The starting design is a 122-residue nanobody that sits against the strands and neighboring loops of its target, an AgaR family transcriptional regulator from Escherichia coli.

Target sequence: MSNTDASGEKRMTGTSERREQIIQRLRQQGSVQVNDLSALYGVSTVTIRNDLAFLEKQGIAVRAYGGALICDSTTPSVEPSVGR

Starting nanobody: QVQLQESGGGLVQAGGSLRLSCAAAGRTSGIYAMGWFRQAPGKEREFVGTMMWKSGKTYYADSVKGRFIISRDNAKNTVYLQMNSLKPEDTAVYYCAAIAYDESYGRKYLYWGQGTQVTVSS

Co-folded model of the target and the binder:
């Protein structure tokens, strides 16, 4: 499993990988629960709430105390068509 | 405490339409988002669509995009799901969800309704 791109960065484990998986779950299931994610990834609920706060700041989710709902504002932004 | 009540489910033929309603009641100072989800027998619950309450902006799963339309009635804290061009694959229990500020707990909470059955026959 070699994802050697121009950056040479690999995010195999830790916070970045966990957050990517949470995004995938949100896109597939539309919602997540803090306790479920804590159990799934073996991390504290505080850690999961920090992850969800990050995703809310990025515009991906709307956070509540016990979980989040998808707020799909993640559009491809690589090169908007010169707009406005 | 906030309570969500879905209604409007039923039996409909393929190609038909159905409109679901979800009303939010209880002690809330505001709704942040409402959404629709569904679960077919033996499958995981899947995303259908959400609406950000303040902006009115909506987001849909690819499988329903173009066929389902979320709308709202702000005065009644009610969200609707208009389902058009229904297919047998749309058969599921449909659930409403909402994120609302709960005055009693002083926090935003994610609430779920009890679900309403939609059956699409071929």
């Amino acid at each position: 499993m070699s994802n050697t791109d121009a950056s040479g960065e690999k995010r195999m484990t830790g916070t970045s990988e966990r957050r990517e998986q949470i995004i995938q779950r949100l896109r597939q299931q539309g919602s997540v629960q803090v306790n479920d994610l804590s159990a799934l990834y073996g991390v504290s609920t505080v850690t999961i709430r920090n992850d969800l706060a990050f995703l809310e700041k990025q515009g991906i989710a709307v956070r509540a105390y016990g979980g989040a709902l998808i707020c799909d504002s993640t559009t491809p932004s690589v090169e908007p068509s010169v707009g406005r | 405490q906030v309570q969500l009540q879905e209604s409007g489910g039923g039996l409909v033929q393929a190609g038909g339409s159905l409109r679901l309603s979800c009303a939010a009641a209880g002690r809330t100072s505001g709704i942040y988002a409402m959404g629709w989800f569904r679960q077919a027998p033996g499958k995981e619950r899947e995303f259908v669509g959400t609406m950000m309450w303040k902006s009115g902006k909506t987001y849909y799963a690819d499988s329903v995009k173009g066929r389902f339309i979320i709308s709202r009635d702000n005065a009644k804290n009610t969200v609707y799901l208009q389902m058009n061009s229904l297919k047998p694959e749309d058969t599921a229990v449909y659930y409403c969800a909402a994120i609302a500020y709960d005055e009693s707990y002083g926090r935003k909470y994610l609430y779920w309704g009890q679900g309403t059955q939609v059956t699409v026959s071929s």

The binder's Ala33, Met52, Ile99 and Leu110 cover a hydrophobic patch made of the target's Val62, Ala64, Leu69 and Cys71. On one side, framework residues Phe37 and Phe47 rest on target Gln29 and Gly30. On the other, the CDR3 loop meets target Glu56 and Tyr65.

All structures and outcomes here are computed, and none has been tested experimentally. Numbering runs sequentially along each chain, with no antibody scheme, and residues are the binder's unless marked as the target's.

## Candidate 1: Thr50, Tyr59, Arg107

The predicted affinity with aspartate in place of Thr50, proline in place of Tyr59 and tyrosine in place of Arg107 falls far below that of the parent sequence, the best design so far. In the parent, Thr50 hydrogen-bonds to the backbone of target Ile70, Tyr59 lies along target Cys71 to Ser73, and Arg107 leans on target Tyr65. The candidate has no reliable pose, and no single mutation can be blamed.

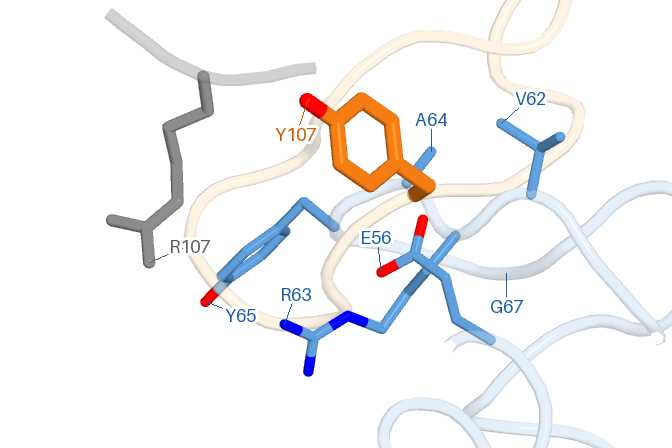
Tyrosine (new, orange) in place of Arg107 (old, gray), overlaid on the parent's pose near target Glu56 and Tyr65 (blue). Throughout, dashed lines are the polar contacts of just the one model drawn; a bond that most other predictions lack is treated as absent in the text.

## Candidate 2: Tyr32, Met52

With histidine in place of Tyr32 and arginine in place of Met52, predicted affinity goes sharply down. Tyr32 only grazes target Val62, whereas Met52, in CDR2, nestles against target Val62 and Cys71. The new contacts are uncertain, but a charge may suit that oily surface poorly.

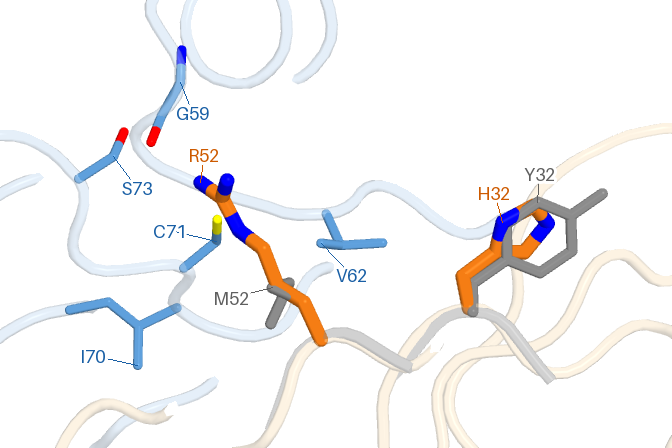
Arg52 and His32 overlaid near target Val62, Ile70 and Cys71.

## Candidate 3: Ile99, Leu110

Relative to the parent sequence, tyrosine in place of Ile99 and valine in place of Leu110 make the modeled interaction much weaker. Both original CDR3 residues touch target Leu69, and Ile99 also reaches target Val62 and Ala64. Enlarging one while shortening the other may spoil their fit, and no dependable pose emerges.

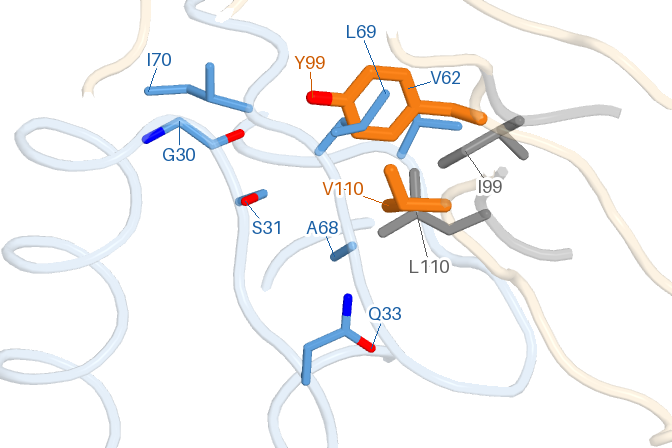
Tyr99 and Val110 overlaid near target Val62 and Leu69.

## Candidate 4: Ala33, Tyr105

A nanobody with serine in place of Ala33 and leucine in place of Tyr105 is expected to be a far poorer binder. Ala33, in CDR1, touches target Val62, while Tyr105 has no lasting target contact. A hydroxyl beside valine could be costly, though the candidate cannot be placed reliably enough to tell.

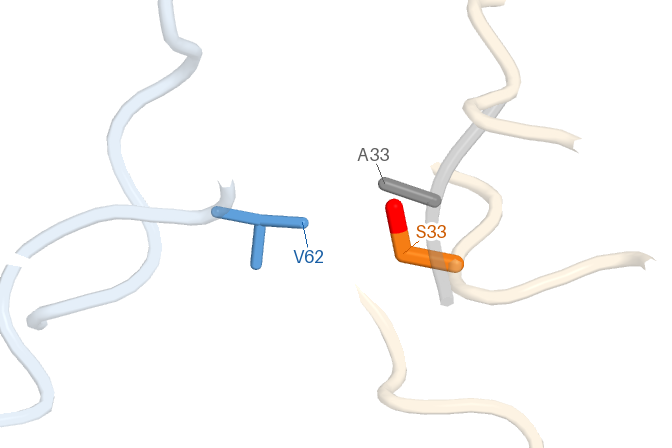
Serine in place of Ala33 beside target Val62.

## Candidate 5: Lys54, Tyr59

Once tyrosine is in place of Lys54 and glutamate in place of Tyr59, the nanobody is predicted to bind more tightly. Position 59 trades aromatic packing for a hydrogen bond to the backbone of target Asp72, and Thr50 gains contact with target Cys71. Position 54 has no steady contact before or after, though it could act indirectly. Both mutations join the parent sequence.

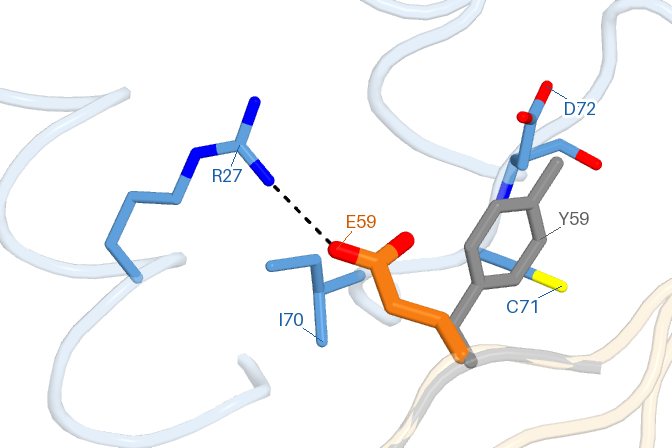
Glutamate in place of Tyr59, shown in the new pose near target Arg27, Cys71 and Asp72.

## Candidate 6: Ile99, Lys108

Modeling suggests that tryptophan in place of Ile99 and phenylalanine in place of Lys108 greatly loosen binding. No clear pose remains. Tryptophan may crowd the hydrophobic patch, and phenylalanine cannot reproduce the salt bridge from Lys108 to target Glu56.

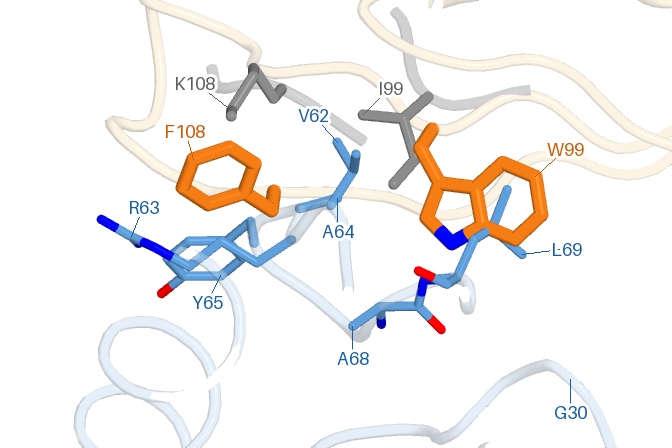
Trp99 and Phe108 overlaid near target Val62, Tyr65 and Leu69.

## Candidate 7: Lys108

The predicted affinity conferred by isoleucine in place of Lys108 trails the parent's by a wide margin. Besides its salt bridge, Lys108 hydrogen-bonds to the backbone of target Arg63, touches target Ala64 and pairs backbone to backbone with target Tyr65. This mutation alone leaves the pose unresolved, suggesting that lysine's reach and charged tip matter.

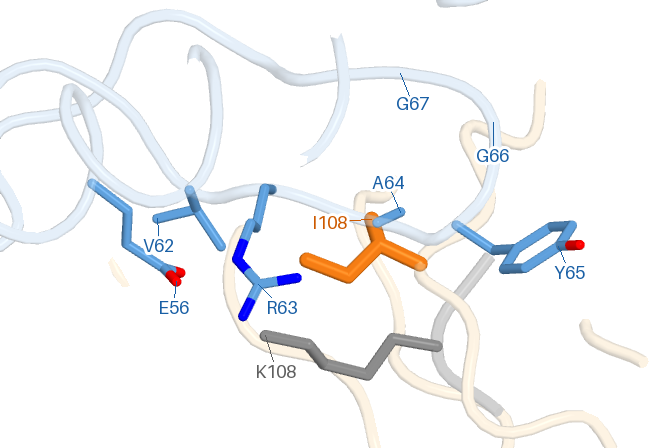
Ile108 overlaid near target Glu56, Arg63 and Tyr65.

## Candidate 8: Glu59

With arginine in place of Glu59, computed affinity goes up. The hydrogen bond to target Asp72 gives way to packing against target Ile70. Arginine also brings a positive charge close to target Arg27, which should be unfavorable, so the packing of its long side chain may outweigh the repulsion. Arg59 is carried forward.

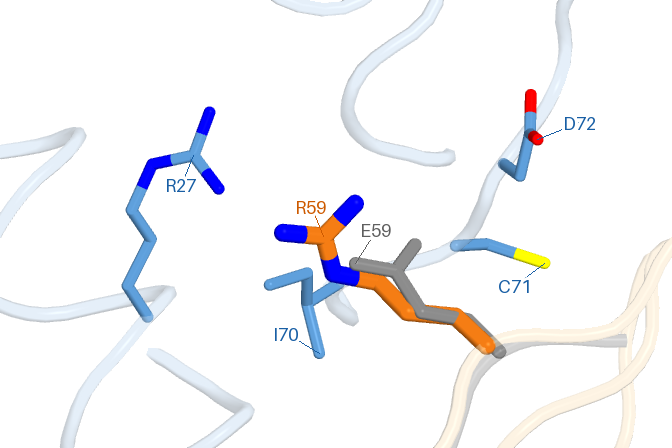
Arginine in place of Glu59 near target Arg27, Ile70 and Asp72.

## Candidate 9: Met52, Ile99, Arg107

Compared with the parent, asparagine in place of Met52, threonine in place of Ile99 and phenylalanine in place of Arg107 make the predicted interaction far weaker. The first two put smaller, polar groups where hydrophobic ones covered target Val62, while the third alters a partner of target Tyr65. Lost packing is plausible, but there is no trustworthy pose to check.

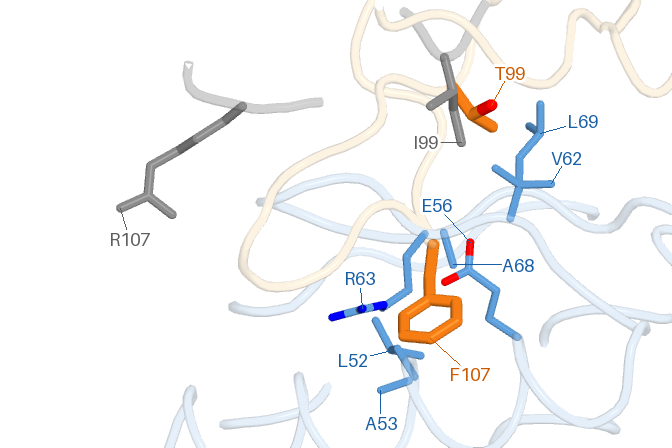
Phe107 and Thr99 overlaid near target Glu56, Val62 and Leu69.

## Candidate 10: Ala33, Thr58, Leu110

Isoleucine in place of Ala33, asparagine in place of Thr58 and isoleucine in place of Leu110 are expected to give a better binder. Ile33 reaches beyond target Val62 to target Leu69 and Cys71. Ile110 keeps target Leu69 and adds target Ala64, Gly67 and Ala68, while position 58 still only brushes target Asp72.

Elsewhere, Glu44 and Phe47 gain hydrogen bonds to target Gln29 and Gln28, respectively, and some packing is lost, including Phe37 against target Ser31. Fuller coverage of the hydrophobic patch probably helps. All three mutations are kept.

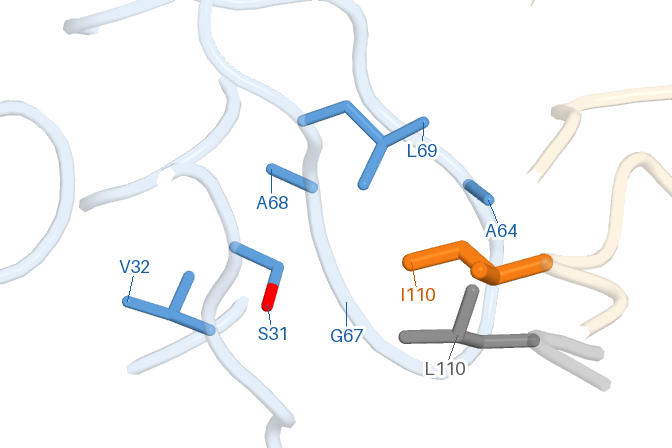
Isoleucine in place of Leu110 beside target Ala64, Gly67, Ala68 and Leu69.

## Candidate 11: Ile33, Asn58, Ile99

Once leucine is in place of Ile33, histidine in place of Asn58 and aspartate in place of Ile99, predicted binding becomes much weaker. The pose is uncertain. Aspartate is the chemical suspect, since it puts a charge where Ile99 meets target Val62, Ala64 and Leu69, but its effect is not isolated.

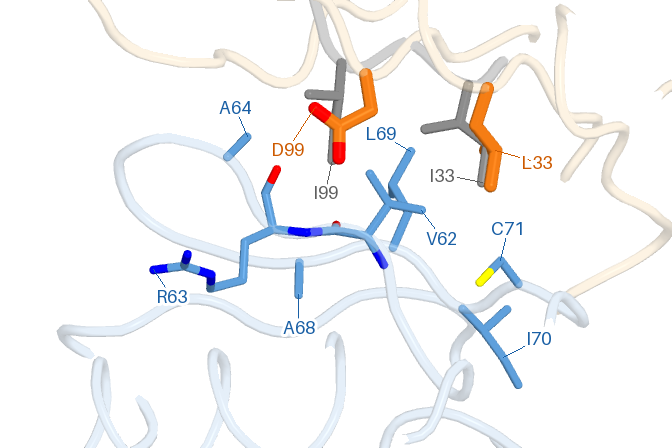
Leu33 and Asp99 with target Val62, Ala64, Leu69 and Cys71.

## Candidate 12: Arg59, Ala97

The model suggests that lysine in place of Arg59 and aspartate in place of Ala97 loosen binding severely. In the current parent, Arg59 lies along target Ile70, Cys71 and Asp72, and Ala97 just reaches target Leu69. Lysine lacks arginine's flat tip, and aspartate brings charge near the hydrophobic patch. Either might explain why no convincing pose appears.

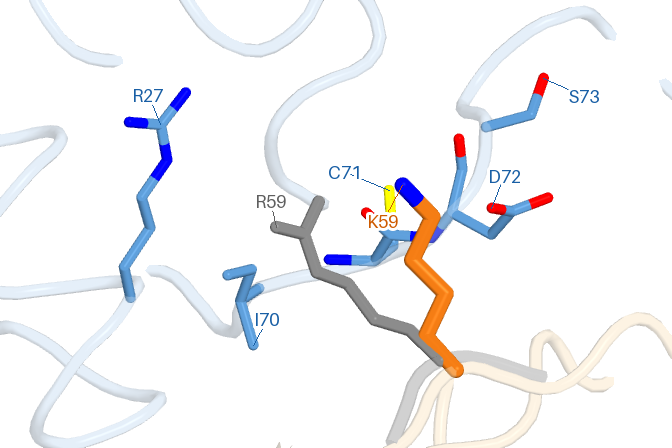
Lys59 overlaid near target Arg27, Ile70 and Asp72.

## Candidate 13: Ile33, Arg59, Ile110

The computed affinity with alanine in place of Ile33, tyrosine in place of Arg59 and leucine in place of Ile110 lags far behind the parent's. Restoring these starting residues changes the pose. Ala33 loses steady contact, Tyr59 sits on target Gln29, Gly30 and Ile70, and Leu110 keeps only target Ala64 and Leu69. Together, these positions seem to help seat the nanobody.

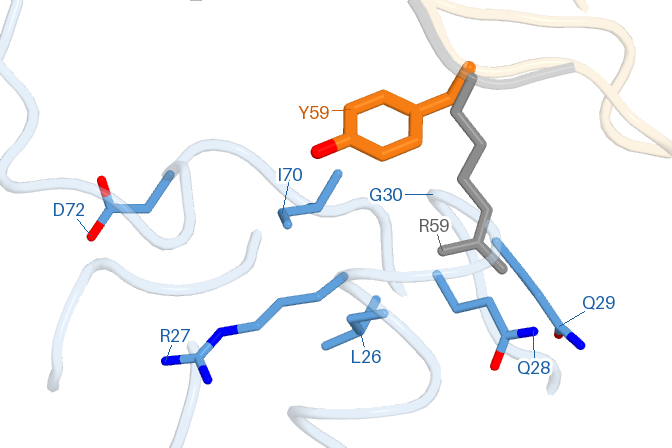
Tyrosine in place of Arg59, shown in the new pose near target Gln29, Gly30 and Ile70.

## Candidate 14: Ile110

With asparagine in place of Ile110, predicted affinity drops steeply. Isoleucine fits against target Ala64 and Gly67 to Leu69, whereas the mutant finds no settled pose. The side chains are similar in size, so the loss probably reflects a polar amide on a nonpolar surface.

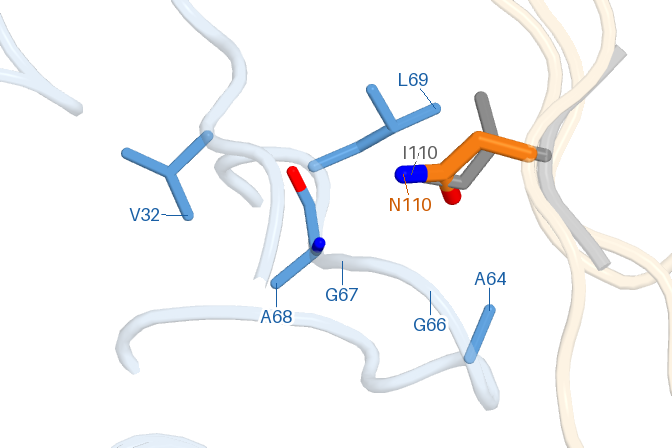
Asn110 overlaid near target Ala64, Gly67 and Leu69.

## Candidate 15: Lys57, Arg107

Relative to the parent sequence, aspartate in place of Lys57 and tyrosine in place of Arg107 make the modeled interaction weaker. Position 107 still rests on target Tyr65. Position 57 loses its faint contact with target Ser73 and now holds a negative charge near target Asp72, so repulsion may contribute.

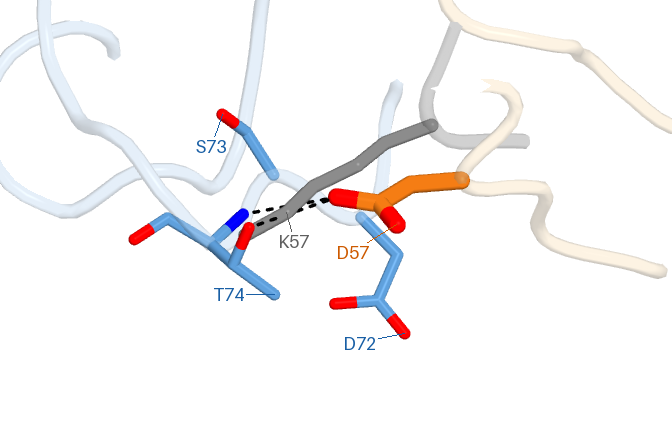
Aspartate in place of Lys57 near target Asp72, Ser73 and Thr74.

## Candidate 16: Ser55, Tyr109

A binder with glycine in place of Ser55 and aspartate in place of Tyr109 is predicted to be about on par with the parent. Position 55 makes no regular contact either way. Position 109 swaps packing on target Tyr65 for a hydrogen bond to the backbone of target Gly66. Gains and losses here and elsewhere appear to cancel, and neither mutation is kept.

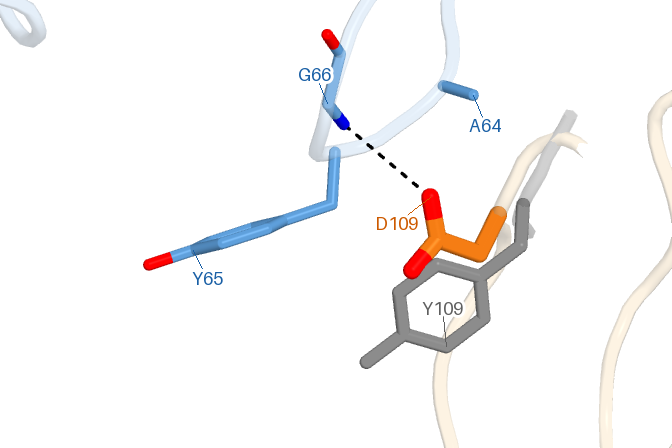
Aspartate in place of Tyr109 near target Tyr65 and Gly66.

## Candidate 17: Ile33, Lys57

Once phenylalanine is in place of Ile33 and asparagine in place of Lys57, the nanobody is predicted to bind far more weakly. Lys57 only skims the target, while Ile33 fits among target Val62, Leu69 and Cys71. An aromatic ring may be too bulky there, although the candidate's placement is unclear.

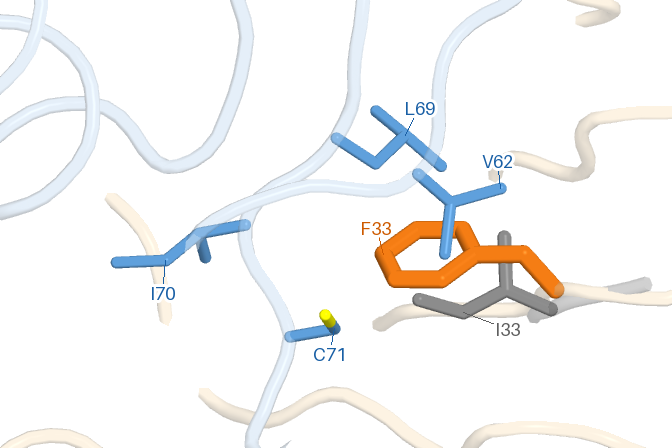
Phe33 overlaid near target Val62, Leu69 and Cys71.

## Candidate 18: Tyr32, Ile33

The modeled complex suggests that arginine in place of Tyr32 and leucine in place of Ile33 tighten binding. Leu33 touches the same target residues as isoleucine, and Arg32 gives up tyrosine's slight contact with target Val62, so these contacts do not explain the gain. A new hydrogen bond from Lys57 to the backbone of target Thr74 may contribute. Both mutations are kept, and leucine's fit here strengthens the case against Asp99 in candidate 11.

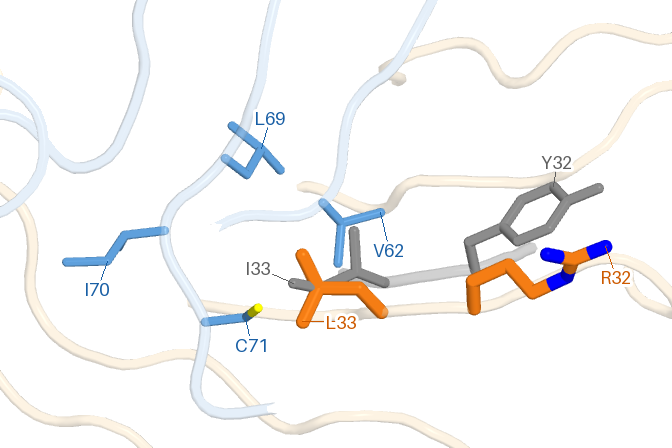
Leu33 and Arg32 with target Val62, Leu69 and Cys71.

## What this target wants

Candidate 18 is the best design overall, predicted to bind far better than the start. It carries Arg32, Leu33, Tyr54, Asn58, Arg59 and Ile110.

Final sequence: QVQLQESGGGLVQAGGSLRLSCAAAGRTSGIRLMGWFRQAPGKEREFVGTMMWYSGKNRYADSVKGRFIISRDNAKNTVYLQMNSLKPEDTAVYYCAAIAYDESYGRKYIYWGQGTQVTVSS

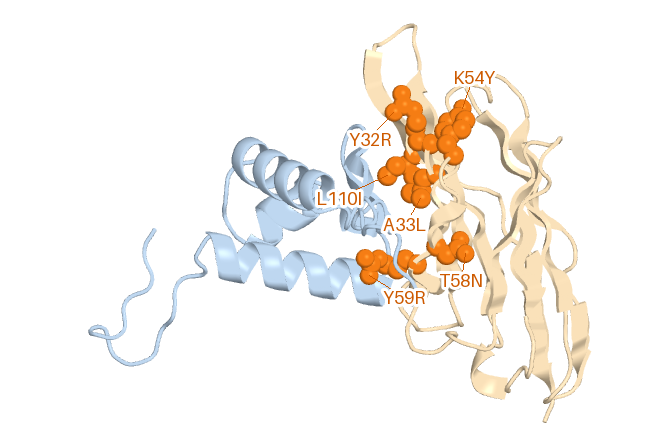
The final complex, with the target pale blue, the binder pale orange and side chains that differ from the start as orange spheres.

The predictions favor medium-sized hydrophobic side chains over the target's Val62, Ala64, Leu69 and Cys71: leucine or isoleucine at binder position 33, methionine at 52, and isoleucine at 99 and 110. Around that core, they favor Lys108 pairing with target Glu56 and Arg59 lying along target Ile70 and Cys71. Phe37 and Phe47 add framework packing, Arg107 and Tyr109 rest on target Tyr65, and Glu44, Arg45, Thr50 and Lys57 supply hydrogen bonds.

The models argue against polar groups or bulky rings in the core, against replacing Lys108 with a hydrophobic residue and, more tentatively, against a negative charge at 57. The evidence is most direct at positions 59, 108 and 110, each of which is mutated on its own.